# Substitutions in a minibinder against a DUF6194 protein

The target is a DUF6194 domain-containing protein from Alphaproteobacteria.

Target sequence: MTPNLLIEAIRRRHPDLILTESWGEQALFLNPLGALKRGVYVATIKQKDGENDRASQIDRPGIWRLNVGVPPSRFEAEFGPRPARPAKGGVIGGDWDFTELNRLTPHPVYGWMGWLAILNPSESRWPQIAELIDAAHAKATIAARKRVAALT

Starting binder sequence: MSIAEIVIEKYERLDELVDQNDKSGFNDVIKDLIDVLEKKLLEVEDDEDAAVIEAAILELGNSEFGNFPGKDELIEVLKKQ

The predicted pose of the binder on its target:
């Protein structure tokens, strides 16, 4: 599965998602009525390593990572309790291989905030990814609507 | 100093470091800025405010020398804290 095919599949499932390129990532976010300066993130696609996020070694040829901001309950159903916040500039603890392709892990840096990740997911992962995206979208919809309502 | 003032000062320092062509200093201030915001996120109870701070953390974490997010919406949220 390519990044573009995955993005198109997600946007077909959730047509209210806005795609933008932001700071080295493609981001799928919600911004109801275009009212927010910064929307609510649902998922991102990272195609290169960043100074502060290098544990997945994405700079390898053809490697990319999907990141999804699921609710805490869905994260915990997958991985157990969220990991502790790492030391400044660090990576979450635990026995994780953040370089393995096609395997769900906590996000290496933001797993403590409930973000999860998968490198180069296969097409057979789509039902699982779609369910994770549905959960993240539902969480983000609640937050985005509250922020828009607060503006009025 | 309030958290909003601390964050404003760090954003100003980022601009200064870009002007000085100091990539190492820029990266250090980005890490410091993220650390401040992550500690604040642990205290925030309001889901919509938390989402703004979370987005800022994610965007700063992906920043590059001379290319980083704006602060305006983040500061509005932090002033309420």
């Amino acid at each position: 599965m390519t990044p573009n095919l995955l993005i198109e599949a997600i946007r077909r499932r959730h047509p209210d998602l806005i795609l933008t390129e932001s700071w080295g990532e493609q981001a799928l976010f919600l911004n109801p009525l275009g009212a927010l300066k910064r929307g609510v993130y649902v998922a991102t696609i990272k195609q290169k390593d960043g100074e502060n996020d290098r544990a997945s070694q994405i700079d390898r040829p053809g490697i990319w990572r999907l990141n999804v901001g699921v609710p805490p309950s869905r994260f915990e159903a997958e991985f157990g309790p969220r990991p502790a916040r790492p030391a400044k500039g660090g990576v979450i603890g635990g026995d994780w291989d953040f370089t393995e392709l096609n395997r769900l892990t906590p996000h290496p840096v933001y797993g403590w905030m409930g973000w999860l990740a998968i490198l180069n997911p296969s097409e057979s992962r789509w039902p699982q990814i779609a369910e994770l995206i549905d959960a993240a979208h539902a969480k983000a919809t609640i937050a985005a609507r509250k922020r828009v309502a607060a503006l009025t | 100093m309030s958290i909003a003032e601390i964050v404003i000062e760090k954003y100003e320092r980022l601009d200064e470091l870009v002007d000085q062509n100091d990539k190492s200093g820029f990266n250090d201030v980005i890490k410091d800025l993220i650390d401040v915001l992550e500690k604040k996120l642990l205290e925030v109870e309001d889901d919509e405010d938390a989402a703004v701070i979370e987005a800022a953390i994610l965007e700063l974490g992906n920043s590059e020398f001379g290319n980083f997010p704006g602060k305006d919406e983040l500061i509005e949220v932090l002033k309420k804290q």

Every structure and binding change here is a computer prediction, not a laboratory measurement.

## Trial 1: isoleucine 30 to valine, glutamate 38 to aspartate, glutamate 48 to asparagine

Q: In the binder's helix 2, Ile30 grazes target Asn52, and Glu38 salt-bridges target Arg85 while resting on Trp112. Helix 3's Glu48 lies against target Lys146 and Arg147. What does shortening all three do?

A: The variant scores far below the starting design, our first baseline, and has no reliable pose. Shorter acids and amides may not reach those basic partners.

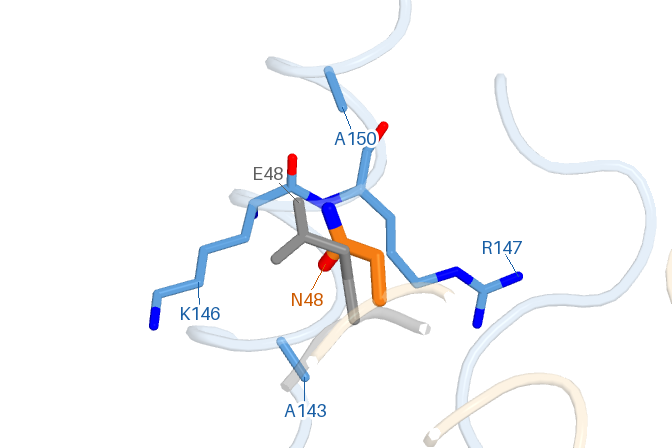
Glutamate 48 to asparagine near Lys146 and Arg147, with the old side chain gray, the new one orange and target residues blue. These views use one predicted model apiece and draw its polar contacts as dashes; the text counts only contacts that most of the models share.

## Trial 2: asparagine 27 to glutamate, glutamate 38 to leucine, proline 69 to leucine

Q: Asn27 meets target Glu51, Glu38 pairs with target Arg85, and the loop's Pro69 rests on target Trp23. How does this combination fare?

A: Predicted binding is much weaker, with the pose uncertain. Leucine cannot form a salt bridge, and Glu27 could repel target Glu51.

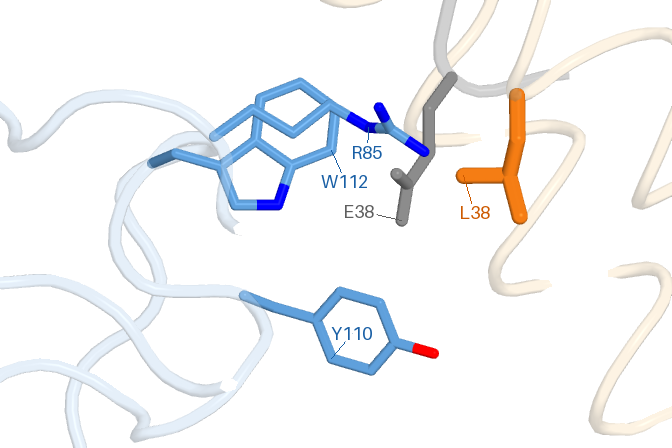
Glutamate 38 to leucine near target Arg85, Tyr110 and Trp112.

## Trial 3: lysine 31 to valine, glutamate 38 to aspartate, alanine 51 to glutamine

Q: Lys31 contacts target Asn52 and Lys88, Glu38 bridges to target Arg85, and Ala51 brushes target Val40 and Ala143. What happens?

A: It scores far below the baseline and cannot be placed confidently. All three trials altering Glu38 do badly, suggesting its length and charge matter, though none isolates it.

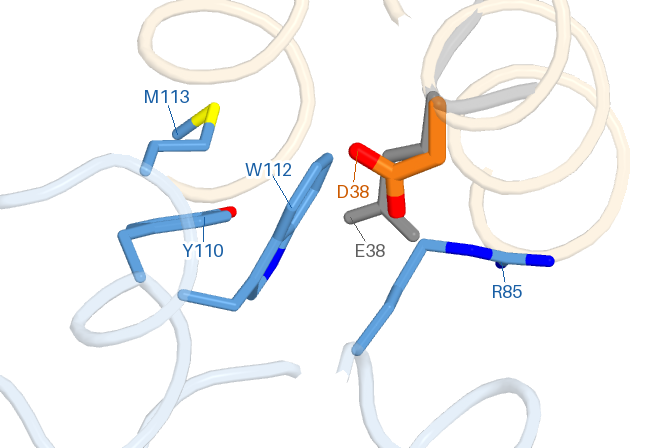
Glutamate 38 to aspartate, overlaid on the baseline's pose, near target Arg85, Tyr110, Trp112 and Met113.

## Trial 4: aspartate 32 to glutamate, leucine 41 to lysine

Q: On helix 2, Asp32 pairs with target Lys88, and Leu41 sits against target Trp112 and Met113. What do a longer acid and a new charge bring?

A: Much weaker predicted binding, without a dependable pose. Lysine probably suits that hydrophobic patch poorly.

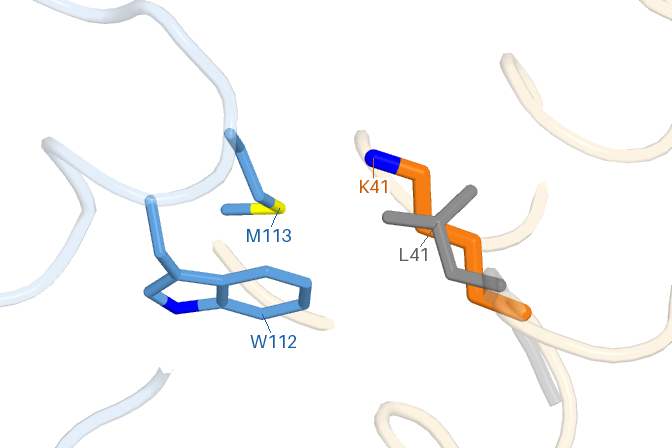
Leucine 41 to lysine beside target Trp112 and Met113.

## Trial 5: glycine 61 to asparagine, phenylalanine 68 to valine, aspartate 72 to tryptophan

Q: Gly61 skims target Asn52 and Tyr110, Phe68 target Trp23, and Asp72 target Lys37. Does changing such light contacts matter?

A: The variant scores about level with the baseline, which stays. Asn61 meets target Tyr110 and Trp72 meets target Lys37, but Val68 has no steady partner and Ile57 loses target Met113. Gains and losses may cancel.

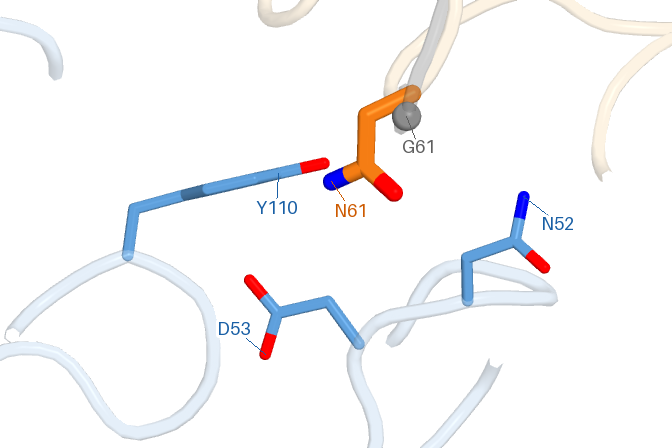
Glycine 61 to asparagine near target Asn52, Asp53 and Tyr110.

## Trial 6: glutamate 48 to aspartate, glutamate 73 to arginine, leucine 74 to methionine

Q: Glu48 touches target Lys146 and Arg147. In helix 4, Glu73 contacts target Lys37 and Arg38 and salt-bridges Arg147, while Leu74 grazes Arg38. What follows?

A: Predicted binding weakens and the pose becomes uncertain. Arg73 would face positive neighbors, so repulsion is plausible.

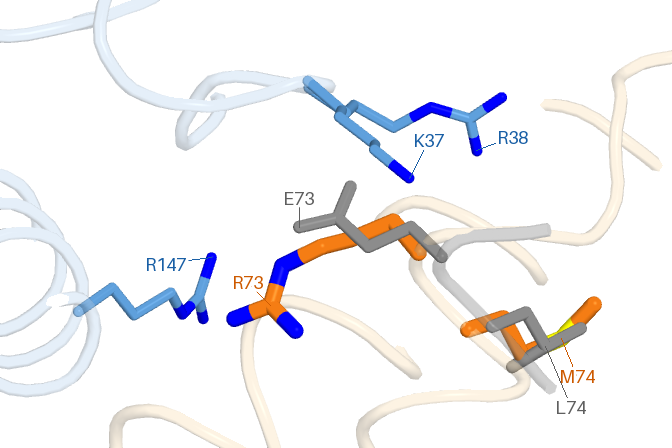
Glutamate 73 to arginine and leucine 74 to methionine near target Lys37, Arg38 and Arg147.

## Trial 7: isoleucine 34 to phenylalanine, glutamate 48 to leucine

Q: Ile34 has no regular target contact, and Glu48 leans on target Lys146 and Arg147. How do two hydrophobic replacements do?

A: They score below the baseline, with no trustworthy pose. Leucine may suit this charged surface poorly, or Phe34 may crowd its surroundings.

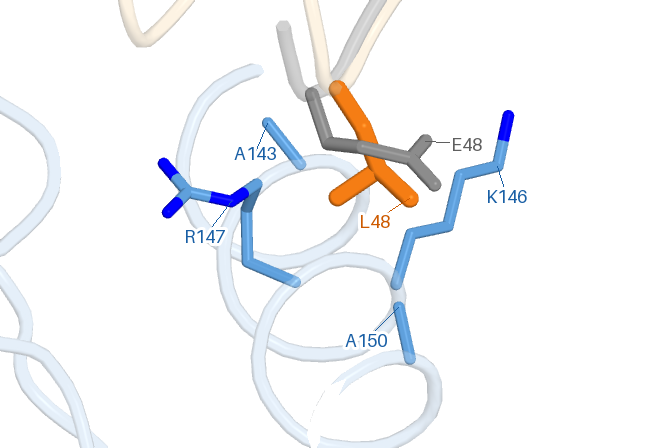
Glutamate 48 to leucine near target Lys146 and Arg147.

## Trial 8: glutamate 64 to arginine, phenylalanine 68 to isoleucine, glutamate 76 to lysine

Q: Glu64 and Glu76 salt-bridge target Lys48 and Lys37 respectively, and Phe68 brushes target Trp23. What happens when this set reverses both charges?

A: Predicted binding is weaker and the placement unclear. Both attractions probably become repulsions.

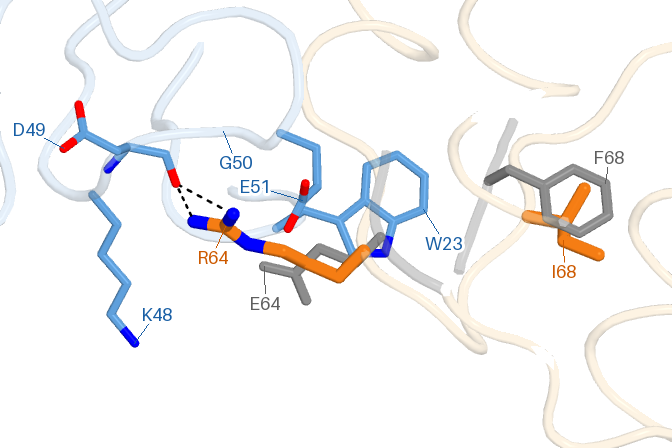
Glutamate 64 to arginine and phenylalanine 68 to isoleucine near target Trp23 and Lys48.

## Trial 9: aspartate 47 to glutamate, alanine 51 to asparagine, glycine 61 to asparagine

Q: Along helix 3, Asp47 only skims target Lys146, Ala51 target Val40 and Ala143, and Gly61 target Asn52 and Tyr110. What do longer side chains do?

A: The variant scores far above the baseline and replaces it, carrying all three substitutions forward. Glu47 salt-bridges target Lys146, Asn51 touches target Val40 and hydrogen-bonds to Arg147, and Asn61 hydrogen-bonds to target Tyr110. Glu73 also gains a bridge to target Arg38. Together, these polar bonds seem to outweigh lost packing against target Met113 and Trp115.

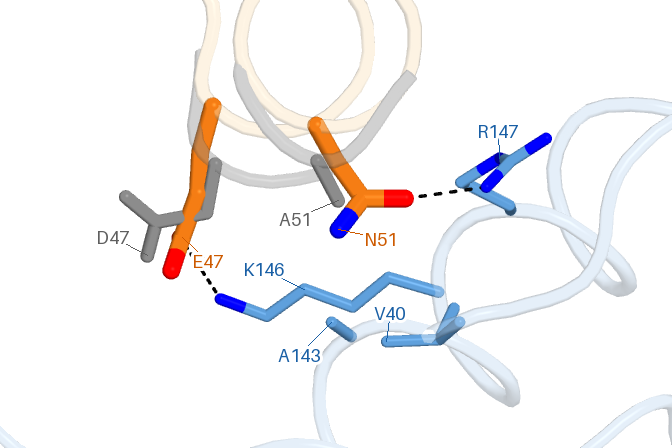
Alanine 51 to asparagine and aspartate 47 to glutamate near target Val40, Ala143, Lys146 and Arg147.

## Trial 10: glutamate 48 to threonine, asparagine 67 to histidine

Q: Glu48 rests against target Lys146 and Arg147, and the loop's Asn67 against target Trp23. Does the score move?

A: It is essentially unchanged, so the baseline stands. Both replacements keep those contacts. Position 48 apparently needs no charge here, perhaps because Glu47 now pairs with target Lys146.

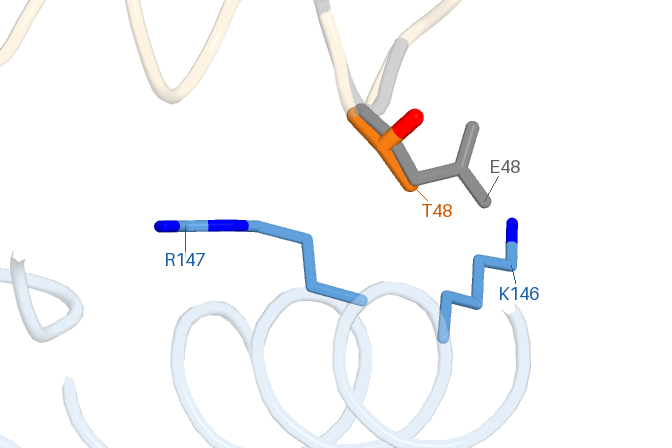
Glutamate 48 to threonine beside target Lys146 and Arg147.

## Trial 11: lysine 31 to phenylalanine, glutamate 59 to aspartate

Q: Lys31 touches target Asn52. Helix 3's Glu59 nestles among target Trp23, Arg38 and Tyr41, salt-bridging the arginine and hydrogen-bonding the tyrosine. How does this pair fare?

A: It scores below the baseline. Phe31 adds target Gly89, and Asp59 keeps both polar bonds but loses its packing. Glu73 loses its bridge to target Arg38. Either substitution could be responsible.

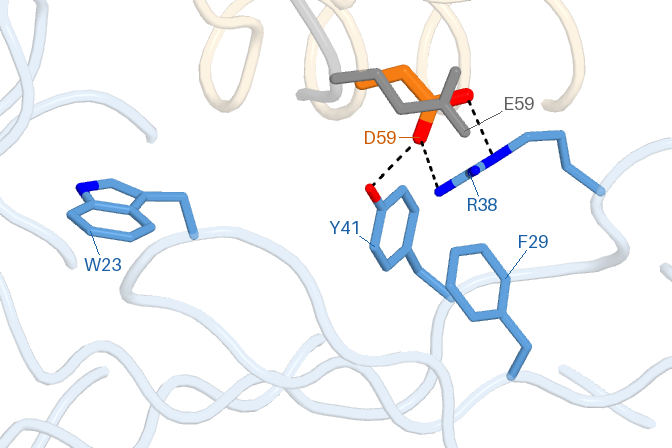
Glutamate 59 to aspartate near target Trp23, Arg38 and Tyr41.

## Trial 12: leucine 58 to isoleucine, glutamate 59 to aspartate

Q: Leu58 lies against target Tyr110, Met113 and Trp115, while Glu59 bonds to target Arg38 and Tyr41. What do two conservative substitutions do?

A: Predicted binding drops. Ile58 trades target Met113 for Tyr41, and Asp59 keeps its bonds with less packing. Asn51 loses target Val40 and Ile57 loses target Tyr110, suggesting helix 3 sits less snugly.

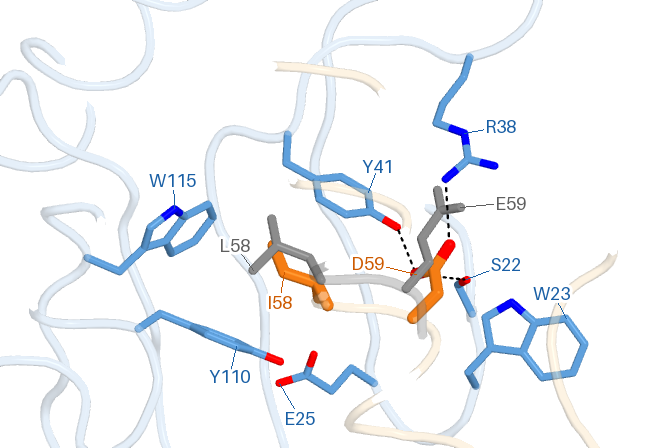
Glutamate 59 to aspartate and leucine 58 to isoleucine near target Trp23, Arg38, Tyr41, Tyr110 and Trp115.

## Trial 13: asparagine 27 to lysine, glutamate 64 to glutamine

Q: Asn27 contacts target Glu51, and Glu64 pairs with target Lys48. What comes of adding one charge and removing another?

A: The variant scores below the baseline. Lys27 salt-bridges target Glu51, but Gln64 gives up the Lys48 bridge and Asn67 leaves target Trp23. The loop's contacts may be worth more than the new one.

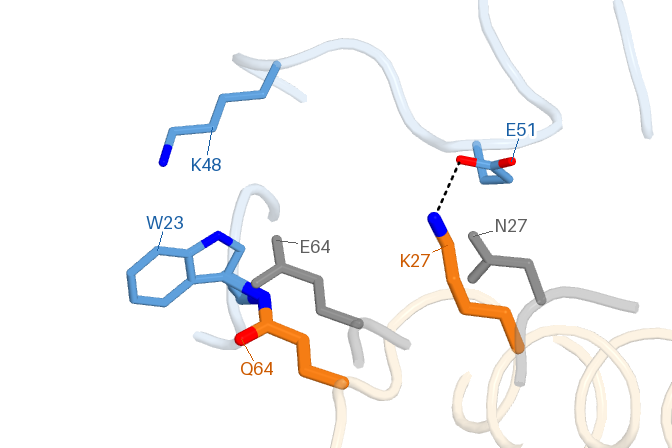
Asparagine 27 to lysine and glutamate 64 to glutamine near target Trp23, Lys48 and Glu51.

## Trial 14: isoleucine 34 to alanine, glutamate 59 to arginine, glutamate 73 to isoleucine

Q: Ile34 grazes target Asn52 and Tyr110. Glu59 and Glu73 both salt-bridge target Arg38, and Glu73 also pairs with target Arg147. What results?

A: Predicted binding is far weaker. Those bridges vanish, Arg59 sits near the like-charged target Arg38, and Asn51 loses its bond to target Arg147. This basic patch likely needs acidic partners.

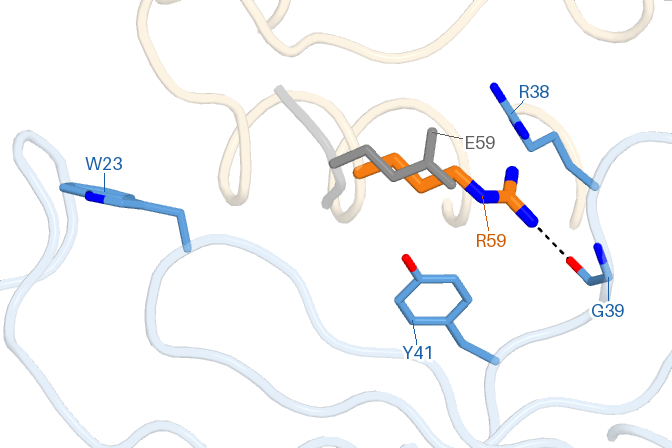
Glutamate 59 to arginine near target Trp23, Arg38 and Tyr41.

## Trial 15: alanine 56 to tryptophan, phenylalanine 68 to leucine, proline 69 to isoleucine

Q: Ala56 brushes target Arg38. In the loop, Phe68 skims target Trp23 and Pro69 rests on it. How does this reshaping score?

A: Far below the baseline. Trp56 and Ile69 both contact target Arg38, but positions 68 and 69 leave target Trp23, and Asn51 loses target Val40 and its Arg147 bond. Crowding or an altered loop may be responsible.

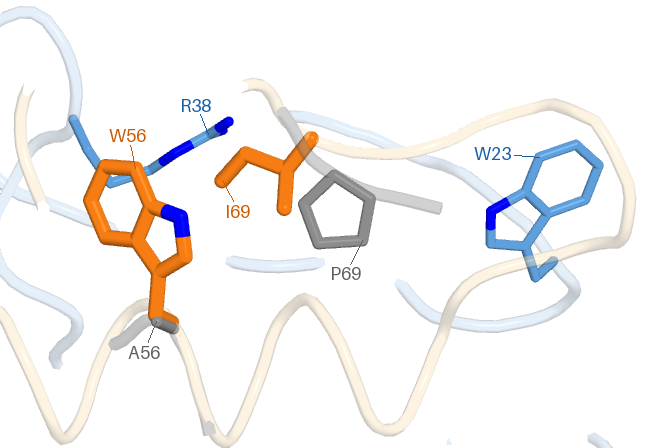
Proline 69 to isoleucine and alanine 56 to tryptophan near target Trp23 and Arg38.

## Trial 16: alanine 56 to tyrosine, glutamate 59 to aspartate

Q: Ala56 scarcely reaches target Arg38, while Glu59 bonds to it and to target Tyr41. What do a ring and a shorter acid do together?

A: Predicted binding is stronger, and both substitutions enter the baseline. Tyr56 lies against target Arg38, while Asp59 keeps both bonds and packs against target Trp23 and Tyr41. Gly70 and Glu73 lose hydrogen bonds to target Arg38. Aromatic rings pair well with arginine, which may explain why Asp59 fares better here than before, though neither substitution is tested alone.

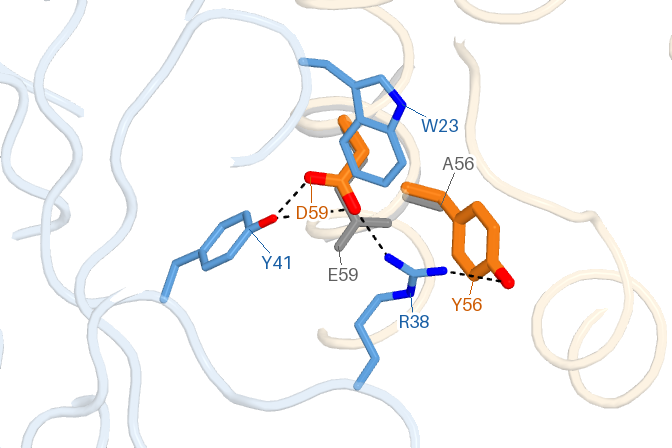
Glutamate 59 to aspartate and alanine 56 to tyrosine near target Trp23, Arg38 and Tyr41.

## Trial 17: asparagine 27 to glutamine, lysine 31 to phenylalanine, asparagine 67 to glutamine

Q: Asn27 meets target Glu51, Lys31 meets target Asn52 and Lys88, and Asn67 now hydrogen-bonds to target Trp23. What do these replacements bring?

A: A score below the baseline. Gln27 gains a hydrogen bond to target Asn52 and Phe31 reaches target Gly89, but Gln67 only rests on target Trp23. Its lost hydrogen bonds may matter, though Phe31 also accompanied an earlier decline.

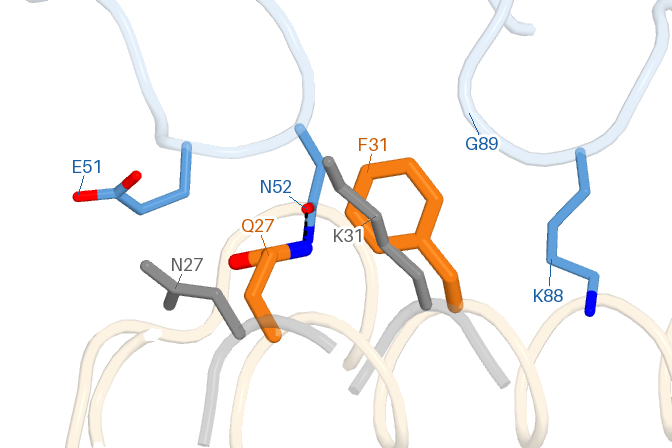
Lysine 31 to phenylalanine and asparagine 27 to glutamine near target Glu51, Asn52, Lys88 and Gly89.

## Trial 18: lysine 23 to methionine, leucine 41 to glutamate, asparagine 67 to valine

Q: Lys23 has no steady partner, Leu41 now just grazes target Trp112 and Met113, and Asn67 bonds to target Trp23. What is the effect?

A: Predicted binding falls sharply. Val67 leaves target Trp23, and Glu47 loses its bridge to target Lys146. The loop's lost hold may contribute, as may a charge beside the hydrophobic patch, echoing trial 4.

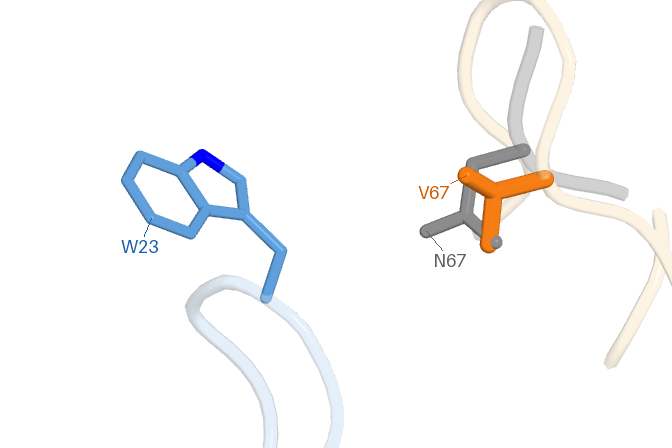
Asparagine 67 to valine beside target Trp23.

## Trial 19: tyrosine 56 to glutamate, asparagine 62 to methionine, glutamate 64 to tyrosine

Q: Tyr56 lies against target Arg38, Asn62 hydrogen-bonds to target Glu25 and Lys46, and Glu64 pairs with target Lys48. How does this set compare?

A: It scores far below the baseline. Glu56 finds no steady partner, Met62 touches target Glu25 and Tyr41, and Tyr64 touches target Trp23. This packing apparently cannot replace the lost polar bonds and ring contact.

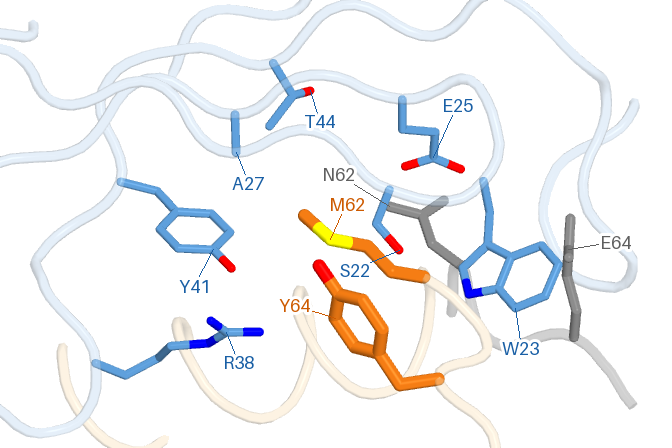
Asparagine 62 to methionine and glutamate 64 to tyrosine near target Trp23, Glu25 and Tyr41.

## The resulting design

The best design comes from trial 16 and carries Glu47, Asn51, Tyr56, Asp59 and Asn61, all in helix 3. It scores far above the start, with a confidently predicted interface.

Final binder sequence: MSIAEIVIEKYERLDELVDQNDKSGFNDVIKDLIDVLEKKLLEVEDEEDANVIEAYILDLNNSEFGNFPGKDELIEVLKKQ

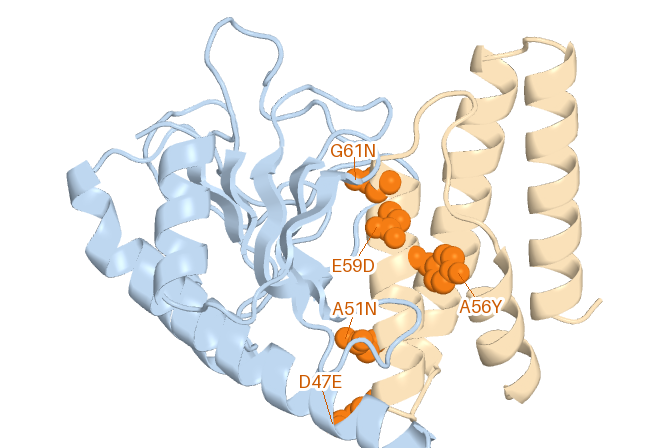
The final complex, with the target pale blue, the binder pale orange and changed side chains as orange spheres.

## What this target wants

The predictions favor acids facing the target's basic residues: binder Glu38 at Arg85, Glu47 at Lys146, Asp59 at Arg38, Glu64 at Lys48, Glu73 at Arg147 and Glu76 at Lys37. They favor small amides for hydrogen bonding: binder Asn51 at target Arg147, Asn62 at Glu25 and Lys46, and Asn67 at Trp23. For packing, they favor binder Tyr56 against target Arg38, Ile57, Leu58 and Asn61 around target Tyr110, and Pro69 against target Trp23.

They disfavor reversing those acids' charges, shortening Glu38, putting a charge at binder position 41, and trading polar bonds for hydrophobic contact. Because every trial combines substitutions, each single-position preference remains an inference.